Designing an antibody against acyl carrier protein

A tryptophan on one helix of acyl carrier protein is the landmark of this site, with a phenylalanine one turn away and loops on either side. The binder is an antibody Fv. All structures here are modeled, so every effect on binding is a prediction rather than a measurement.

Target: MRHEWGQQPVIPVAGSRRKHGPADFTFAWRCTVDVYERVKRIIVDQLGVDEAKVTPEARFRQDLEADSLDLVELIMAFEEEFGGEISDEDAQKITSVGEAVNYLQSHMKE

Starting design: VH: EVHLVESGGALVKPGGSLKLSCAASGFNINFGLLSWVRQTPDKRLEWVATIIPANDGIYYPDSVKGQFTISRDNAKNTLYLQMSSLKSEDTAMYYCSILSYNGMSYWGQGTSVTVSS VL: DVLMTQTPLSLPVSLGDQASISCKSSQSLLDDDDNIPLEWYLQKPGQSPKLLVYKVSNLYSGVPDRFSGSGSGTDFTLKISRVEAEDLGTYYCFQIIGNSAAFGGGTKLEIK

In silico complex, binder last:
Amino acid sequence: MRHEWGQQPVIPVAGSRRKHGPADFTFAWRCTVDVYERVKRIIVDQLGVDEAKVTPEARFRQDLEADSLDLVELIMAFEEEFGGEISDEDAQKITSVGEAVNYLQSHMKE
Amino acid sequence: EVHLVESGGALVKPGGSLKLSCAASGFNINFGLLSWVRQTPDKRLEWVATIIPANDGIYYPDSVKGQFTISRDNAKNTLYLQMSSLKSEDTAMYYCSILSYNGMSYWGQGTSVTVSS
Amino acid sequence: DVLMTQTPLSLPVSLGDQASISCKSSQSLLDDDDNIPLEWYLQKPGQSPKLLVYKVSNLYSGVPDRFSGSGSGTDFTLKISRVEAEDLGTYYCFQIIGNSAAFGGGTKLEIK
Repeated sequence: MRHEWGQQPVIPVAGSRRKHGPADFTFAWRCTVDVYERVKRIIVDQLGVDEAKVTPEARFRQDLEADSLDLVELIMAFEEEFGGEISDEDAQKITSVGEAVNYLQSHMKE
Repeated sequence: EVHLVESGGALVKPGGSLKLSCAASGFNINFGLLSWVRQTPDKRLEWVATIIPANDGIYYPDSVKGQFTISRDNAKNTLYLQMSSLKSEDTAMYYCSILSYNGMSYWGQGTSVTVSS
Repeated sequence: DVLMTQTPLSLPVSLGDQASISCKSSQSLLDDDDNIPLEWYLQKPGQSPKLLVYKVSNLYSGVPDRFSGSGSGTDFTLKISRVEAEDLGTYYCFQIIGNSAAFGGGTKLEIK
């Protein structure tokens, strides 16, 4: 196995990607880093904020100055990036960057 | 503004137990890679535990596996390290920290543990 | 468990000198993922360690650009292009590999 990724092709990669469960520390670290980086990129692109302001404790409305339309657009961008749907009920609970990362890491397939 | 404050360090006899605490403010401990790192008297740094709350990952080096237990209390925003069967080589300054994964890094000031008869 | 070997253990310099610190890992990540969790820390006397570099070569916020990190596989290097008094202290590398992580043994940067 030399391919650790690769989408469909042909390959699996043999191993892949992540489904194996575990949990080794390196894999877990990389998953967390990957989710955070993808979330940060979306927030910077959608809101136009300074990357340095996108910390886990930053709140979308109060600290990043997102309005209600921005929040809807952020949720839709997260759904597109990570593959899945975020219910309106769950979307209401996502009020900070860290809450988004935690939700997406736990609930989304990809 | 993030602060991490460790407490609970003490002088204990070999074979004893001790529970360290790390109170966090300005940061929700559910959103990080939370670690304990110790510094022995010869100034070597040793990683001793990490917890990743988002996926319940918990990791230890072989040297302390089965001896130390990392845990957290979300309501108190506090990280813990339960240490048992303490030995003289566990004498160290114990820091809690948030491991960097995109330019975030925070460390407490440390709490001192001495294991001596 | 992984072992990180740092050299030199002591690095005496004059201010303005270039400094180079090596860190070697007993294991390598055997994949083509570019996210290598290798970091450099500085600890000044009486203080907690502070992050300088993450993911091999990225400078943490506020770290001057006279610092640079590089490396791959098992071999990593931190360089300081011109040492200033505020750079004195002990440097540690740190890496996560597999189910483990480790710091290097430290390099004390001090005045000749």

Numbering runs sequentially along each chain, not by an antibody scheme. Binder residues are marked VH or VL, and unmarked residues belong to the target. Each design mutates the template, meaning the best design so far, and is compared with it.

What does VL Ile97Thr do in CDR-L3, where the isoleucine only grazes Thr26? Result: Predicted affinity is much lower. The threonine still grazes Thr26, and VL Asn35 gains Val33, but contacts with Thr26, Ala28 and Pro56 are lost elsewhere. The isoleucine may support the loop's shape more than it grips the target.

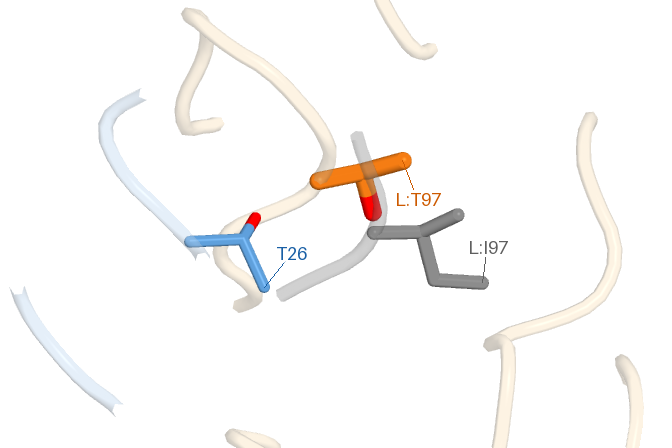
VL Ile97Thr beside Thr26, with the old side chain gray, the new one orange and target residues blue. Each close-up shows one of several predicted models, with close polar atoms joined by dashes; a bond that most other predictions lack is treated as absent in the text.

VH Tyr59 in CDR-H2 lies against Ala23, Asp24, Phe25 and Ala28 and hydrogen-bonds to the Ala23 backbone. How does VH Tyr59Arg fare? Result: It comes out far behind in the prediction, with no reliable pose. A flexible, charged chain is probably a poor substitute for a flat ring here.

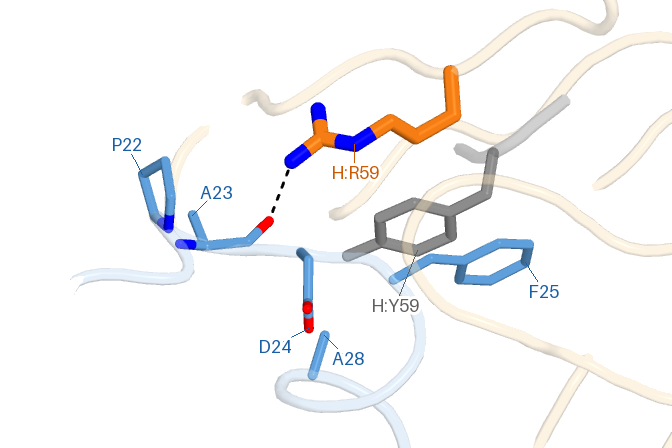
VH Tyr59Arg with Pro22, Ala23, Asp24, Phe25 and Ala28.

What happens with VH Leu33Lys, at a CDR-H1 position resting on Trp29 and Thr32? Result: The mutation is predicted to weaken binding greatly, and the complex cannot be modeled with confidence. Burying a charge against this largely nonpolar patch is likely costly.

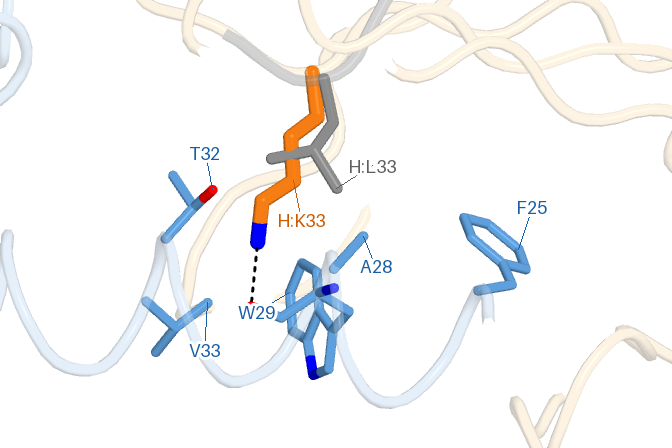
VH Leu33Lys near Phe25, Trp29 and Thr32.

VL Asp33 in CDR-L1 touches Arg30 and forms a salt bridge with it. What is the effect of VL Asp33Asn? Result: Predicted affinity is about the same. The asparagine keeps the contact without the bridge, while VH Ser100 and VH Asn102 gain hydrogen bonds to Trp29 and Glu37. The bridge seems dispensable, perhaps because VL Asp31 also pairs with Arg30. The template stays.

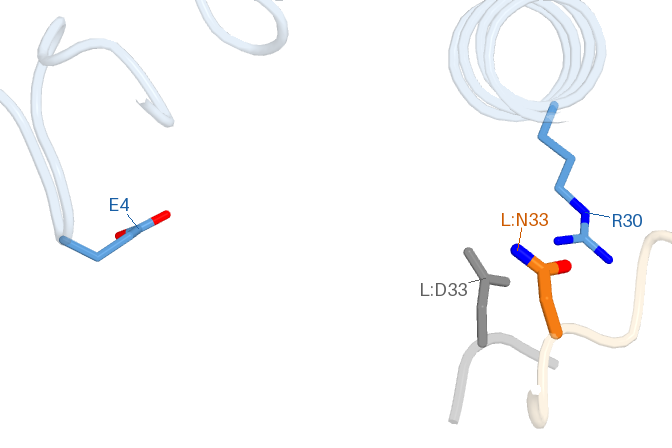
VL Asp33Asn with Glu4 and Arg30.

How does VL Ile97Leu change the position that brushes Thr26? Result: This design falls behind in the prediction. Leucine hardly reaches Thr26 either, VL Asp32 replaces VL Asp33 as a partner of Arg30, and VL Ala101 loses Phe25. Since both threonine and leucine cost something, isoleucine's combination of shape and hydrophobicity may matter.

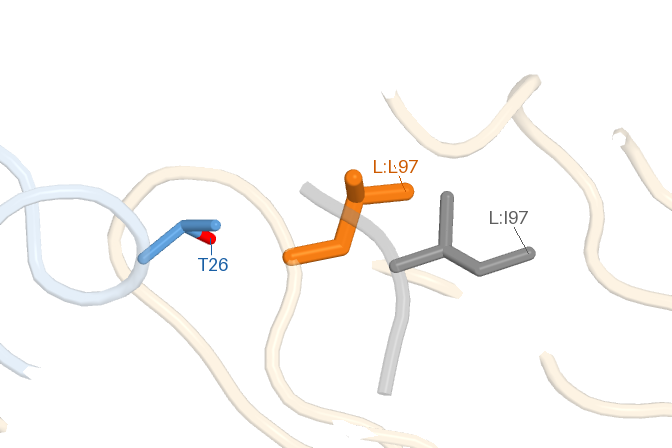
VL Ile97Leu beside Thr26.

What does VH Tyr59Asn do, putting a small amide where the ring covers Ala23 to Phe25 and Ala28? Result: Predicted affinity drops sharply, and no dependable pose emerges. Asparagine can form hydrogen bonds but presumably lacks the tyrosine's reach and surface.

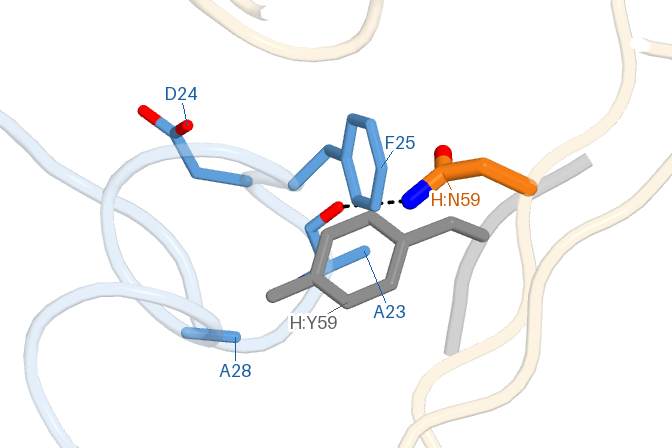
VH Tyr59Asn with Ala23, Asp24, Phe25 and Ala28.

And VH Tyr59Val, which gives that same patch a small nonpolar side chain? Result: It is predicted to weaken binding. Valine touches only Phe25, the pose shifts, and VH Phe31 loses Pro56 and Gly98. Hydrophobicity alone apparently cannot replace the ring and its hydroxyl.

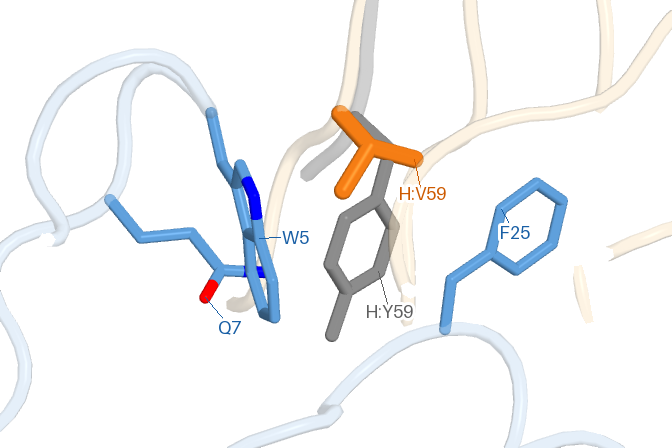
VH Tyr59Val with Trp5, Gln7 and Phe25, the old binder laid onto the new pose.

VL Asn35 in CDR-L1 leans on Trp29 and makes a backbone hydrogen bond to Arg30. What follows from VL Asn35Glu? Result: Predicted affinity is lower. The hydrogen bond survives, but the Trp29 contact goes and no salt bridge to Arg30 appears. The longer, charged side chain probably fits less well beside the tryptophan.

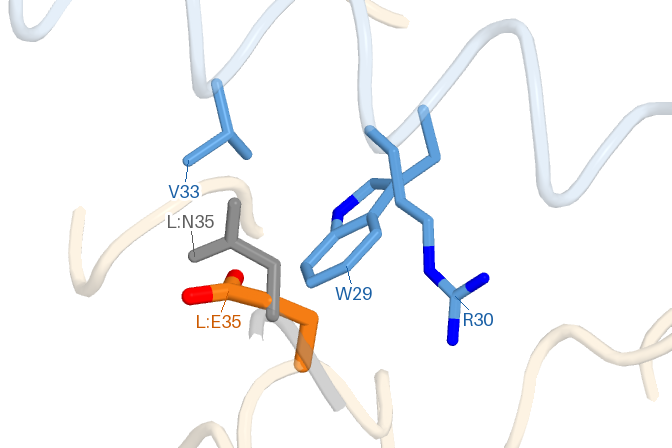
VL Asn35Glu with Trp29, Arg30 and Val33.

What about VH Ser105Asp, at a CDR-H3 position with no consistent target contact? Result: The prediction hardly moves, and the template is retained. Aspartate finds no steady partner either, which likely explains the indifference, although VH Leu33 loses Thr32.

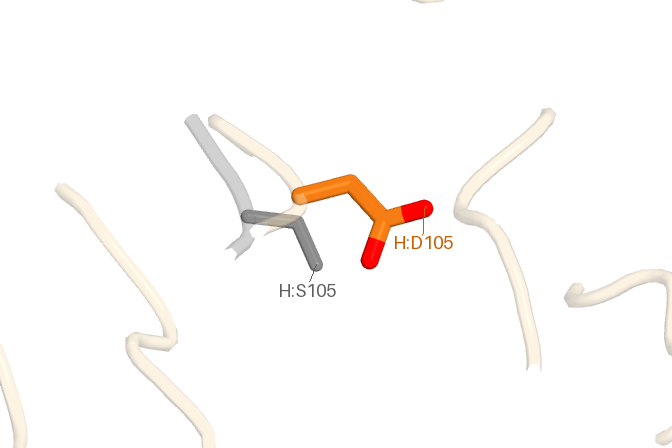
VH Ser105Asp, with no target residue close enough to be drawn.

VH Asn102 in CDR-H3 sits against Tyr36. How does VH Asn102His compare? Result: It comes out behind in the prediction. Histidine only skims Tyr36 and Glu37, and contacts with Phe25, Ala28 and Pro56 disappear elsewhere. The ring may be too bulky to settle where the amide did.

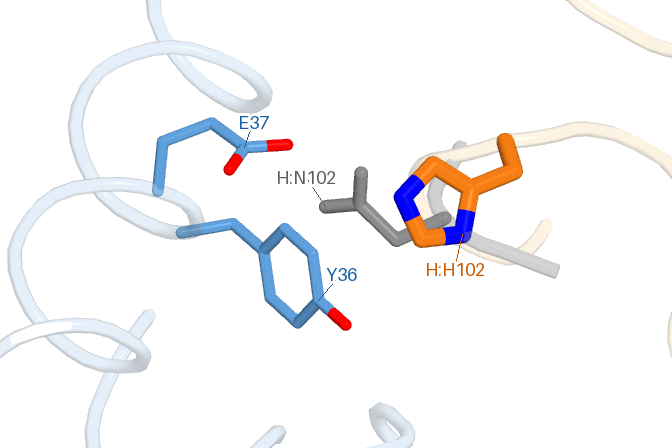
VH Asn102His with Tyr36 and Glu37, the old binder laid onto the new pose.

VH Phe27 in CDR-H1 makes only glancing contact with Pro56. What does VH Phe27Arg do? Result: Predicted affinity is much higher, and this design becomes the template. The arginine lies against Glu57 and forms a salt bridge with it. Nearby, VH Asn28 and VH Asn30 gain hydrogen bonds to Glu99 and Asn102, though contacts with Ala28 and Ser106 are lost elsewhere. A long, positive side chain plausibly anchors the loop to this acidic edge.

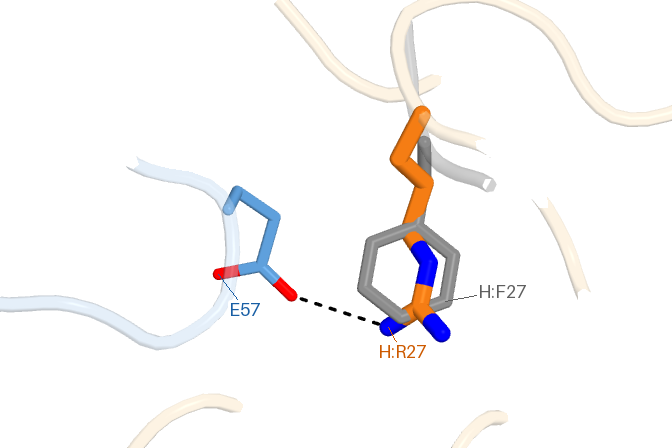
VH Phe27Arg with Glu57, the old binder laid onto the new pose.

In this template, VH Tyr101 in CDR-H3 contacts Trp29, Thr32, Tyr36 and Pro56. What happens when VH Tyr101Phe removes its hydroxyl? Result: The mutation is predicted to weaken binding. The ring keeps the first three partners but trades Pro56 for Val33. VH Arg27 exchanges its Glu57 salt bridge for one with Asp63, approaching the like-charged Arg59 of the target, and VH Phe31 loses Glu99 and Asn102. The cost may lie in this disturbance of CDR-H1.

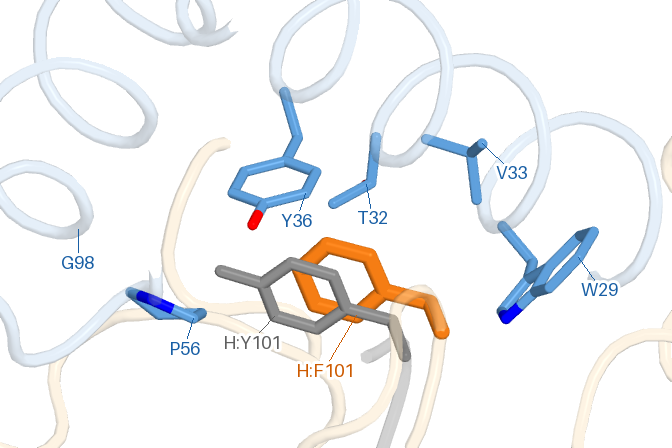
VH Tyr101Phe with Trp29, Thr32, Val33, Tyr36 and Pro56.

How does VH Tyr101Thr fare among those same four target residues? Result: Predicted affinity is lower. Threonine reaches only Val33, and the backbone hydrogen bond from VH Ser100 to Trp29 is lost. The short side chain probably leaves the space underfilled.

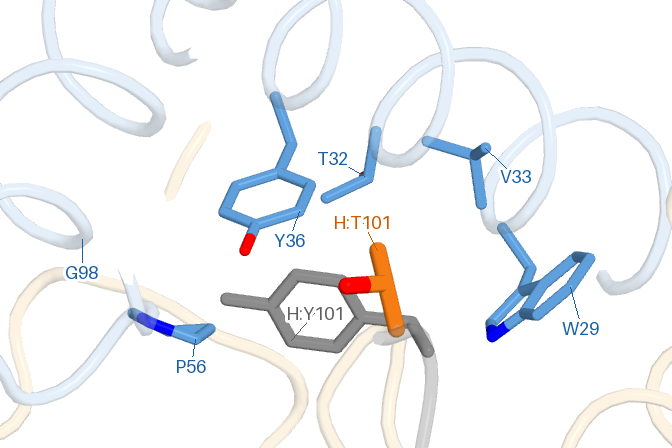
VH Tyr101Thr with Trp29, Thr32, Val33, Tyr36 and Pro56.

What does VH Tyr59Val do on this template, where the tyrosine covers Ala23, Asp24 and Phe25 and bonds to the Ala23 backbone? Result: The design lands far behind in the prediction. Valine touches Ala23 and Phe25 but cannot make the hydrogen bond, and the distant VH Arg27 loses its Glu57 salt bridge. The tyrosine may help position the whole interface.

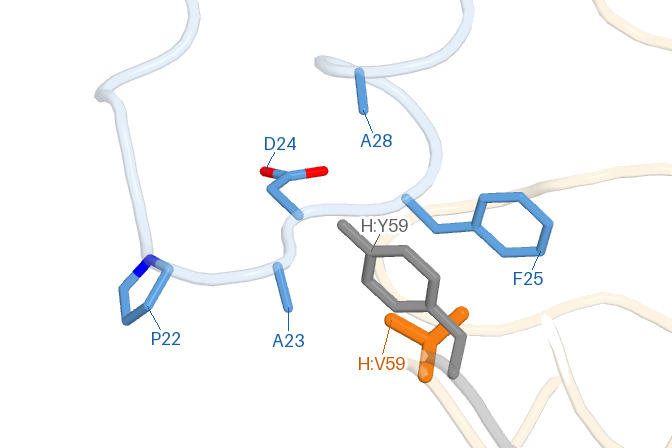
VH Tyr59Val with Pro22, Ala23, Asp24, Phe25 and Ala28.

What if VH Tyr101Leu puts an aliphatic side chain among Trp29, Thr32, Tyr36 and Pro56? Result: This is predicted to weaken binding greatly. Leucine keeps all but Trp29, while the Glu57 salt bridge and the VH Phe31 contacts with Glu99 and Asn102 go. An aromatic ring seems to suit this spot, but the contacts do not explain why leucine costs more than threonine.

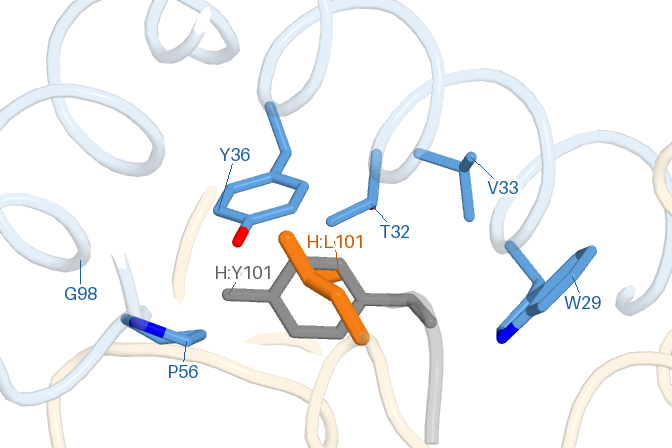
VH Tyr101Leu with Trp29, Thr32, Tyr36 and Pro56.

VH Asn102 now touches both Tyr36 and Pro56. What is the effect of VH Asn102Asp? Result: It comes out ahead in the prediction and becomes the template, carrying VH Arg27 with it. Aspartate keeps both contacts and the pose shifts: VH Asn28 gives up its bond to Glu99, and both it and VH Phe31 move onto Glu57. Unlike histidine, aspartate preserves the asparagine's size. It forms no salt bridge, so the benefit may come from the new seating.

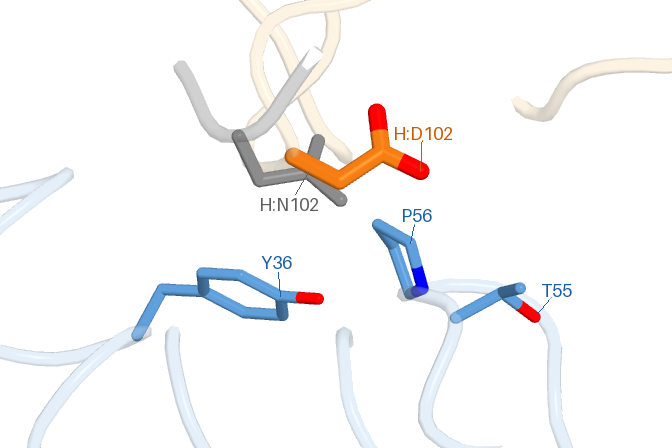
VH Asn102Asp with Tyr36, Thr55 and Pro56.

What does VH Leu99Val do, shortening a CDR-H3 side chain that rests on Trp29? Result: Predicted affinity is essentially unchanged, and the template stands. Valine still meets Trp29, so either nonpolar residue seems adequate, although VH Tyr59 loses Pro22 and VL Asn99 loses a hydrogen bond to Ala23.

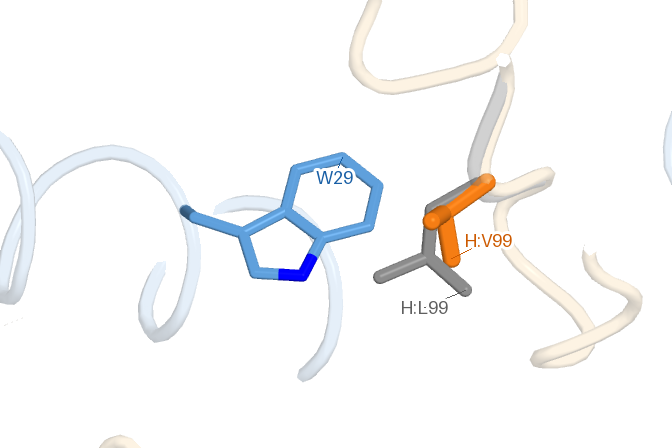
VH Leu99Val beside Trp29.

VH Tyr101 now contacts Trp29, Thr32, Tyr36, Pro56 and Val101 and hydrogen-bonds to the target's Asn102. How does VH Tyr101Phe fare in this setting? Result: The two come out level in the prediction, and the tyrosine stays. Phenylalanine loses the hydrogen bond but keeps all five other partners and adds Gly98. The ring appears to do most of the work here, so the hydroxyl's value seems to depend on the template.

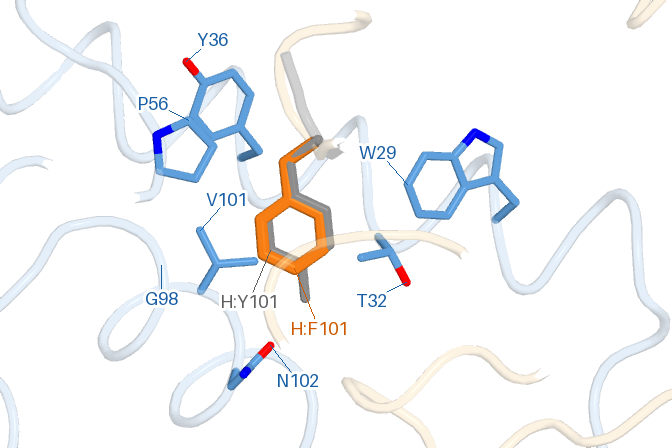
VH Tyr101Phe with Trp29, Thr32, Tyr36, Pro56, Gly98, Val101 and Asn102.

The best design overall is VH Phe27Arg/Asn102Asp. Its predicted affinity is much higher than that of the starting design, and its interface is modeled with confidence.

Final design: VH: EVHLVESGGALVKPGGSLKLSCAASGRNINFGLLSWVRQTPDKRLEWVATIIPANDGIYYPDSVKGQFTISRDNAKNTLYLQMSSLKSEDTAMYYCSILSYDGMSYWGQGTSVTVSS VL: DVLMTQTPLSLPVSLGDQASISCKSSQSLLDDDDNIPLEWYLQKPGQSPKLLVYKVSNLYSGVPDRFSGSGSGTDFTLKISRVEAEDLGTYYCFQIIGNSAAFGGGTKLEIK

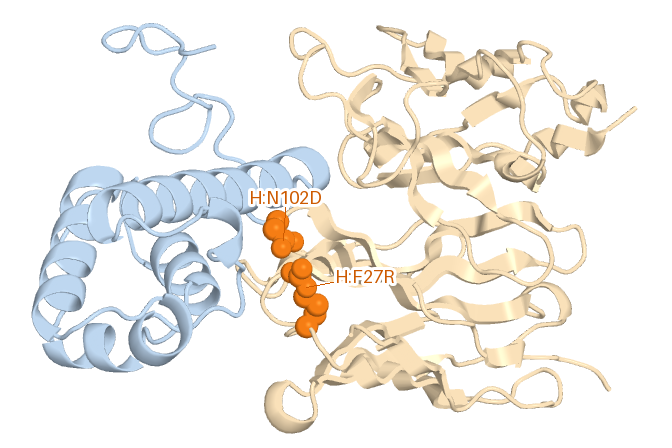
The final complex, with the target pale blue, the binder pale orange and the VH Phe27Arg/Asn102Asp side chains as orange spheres.

For this target, the predictions favor nonpolar cover over Phe25 and Trp29, supplied by VH Leu33, VH Trp47, VH Ile52, VL Ile96 and leucine or valine at VH 99. They favor tyrosine at VH 59, spanning the target loop and bonding to its backbone, and an aromatic ring at VH 101 among Trp29, Tyr36 and Pro56, with tyrosine the safer choice. At the edge, they favor arginine at VH 27 facing Glu57 and a compact aspartate at VH 102. They argue against lysine at VH 33, glutamate at VL 35, histidine at VH 102, nonaromatic residues at VH 59 or VH 101, and replacing VL Ile97, despite its slight contact with the target.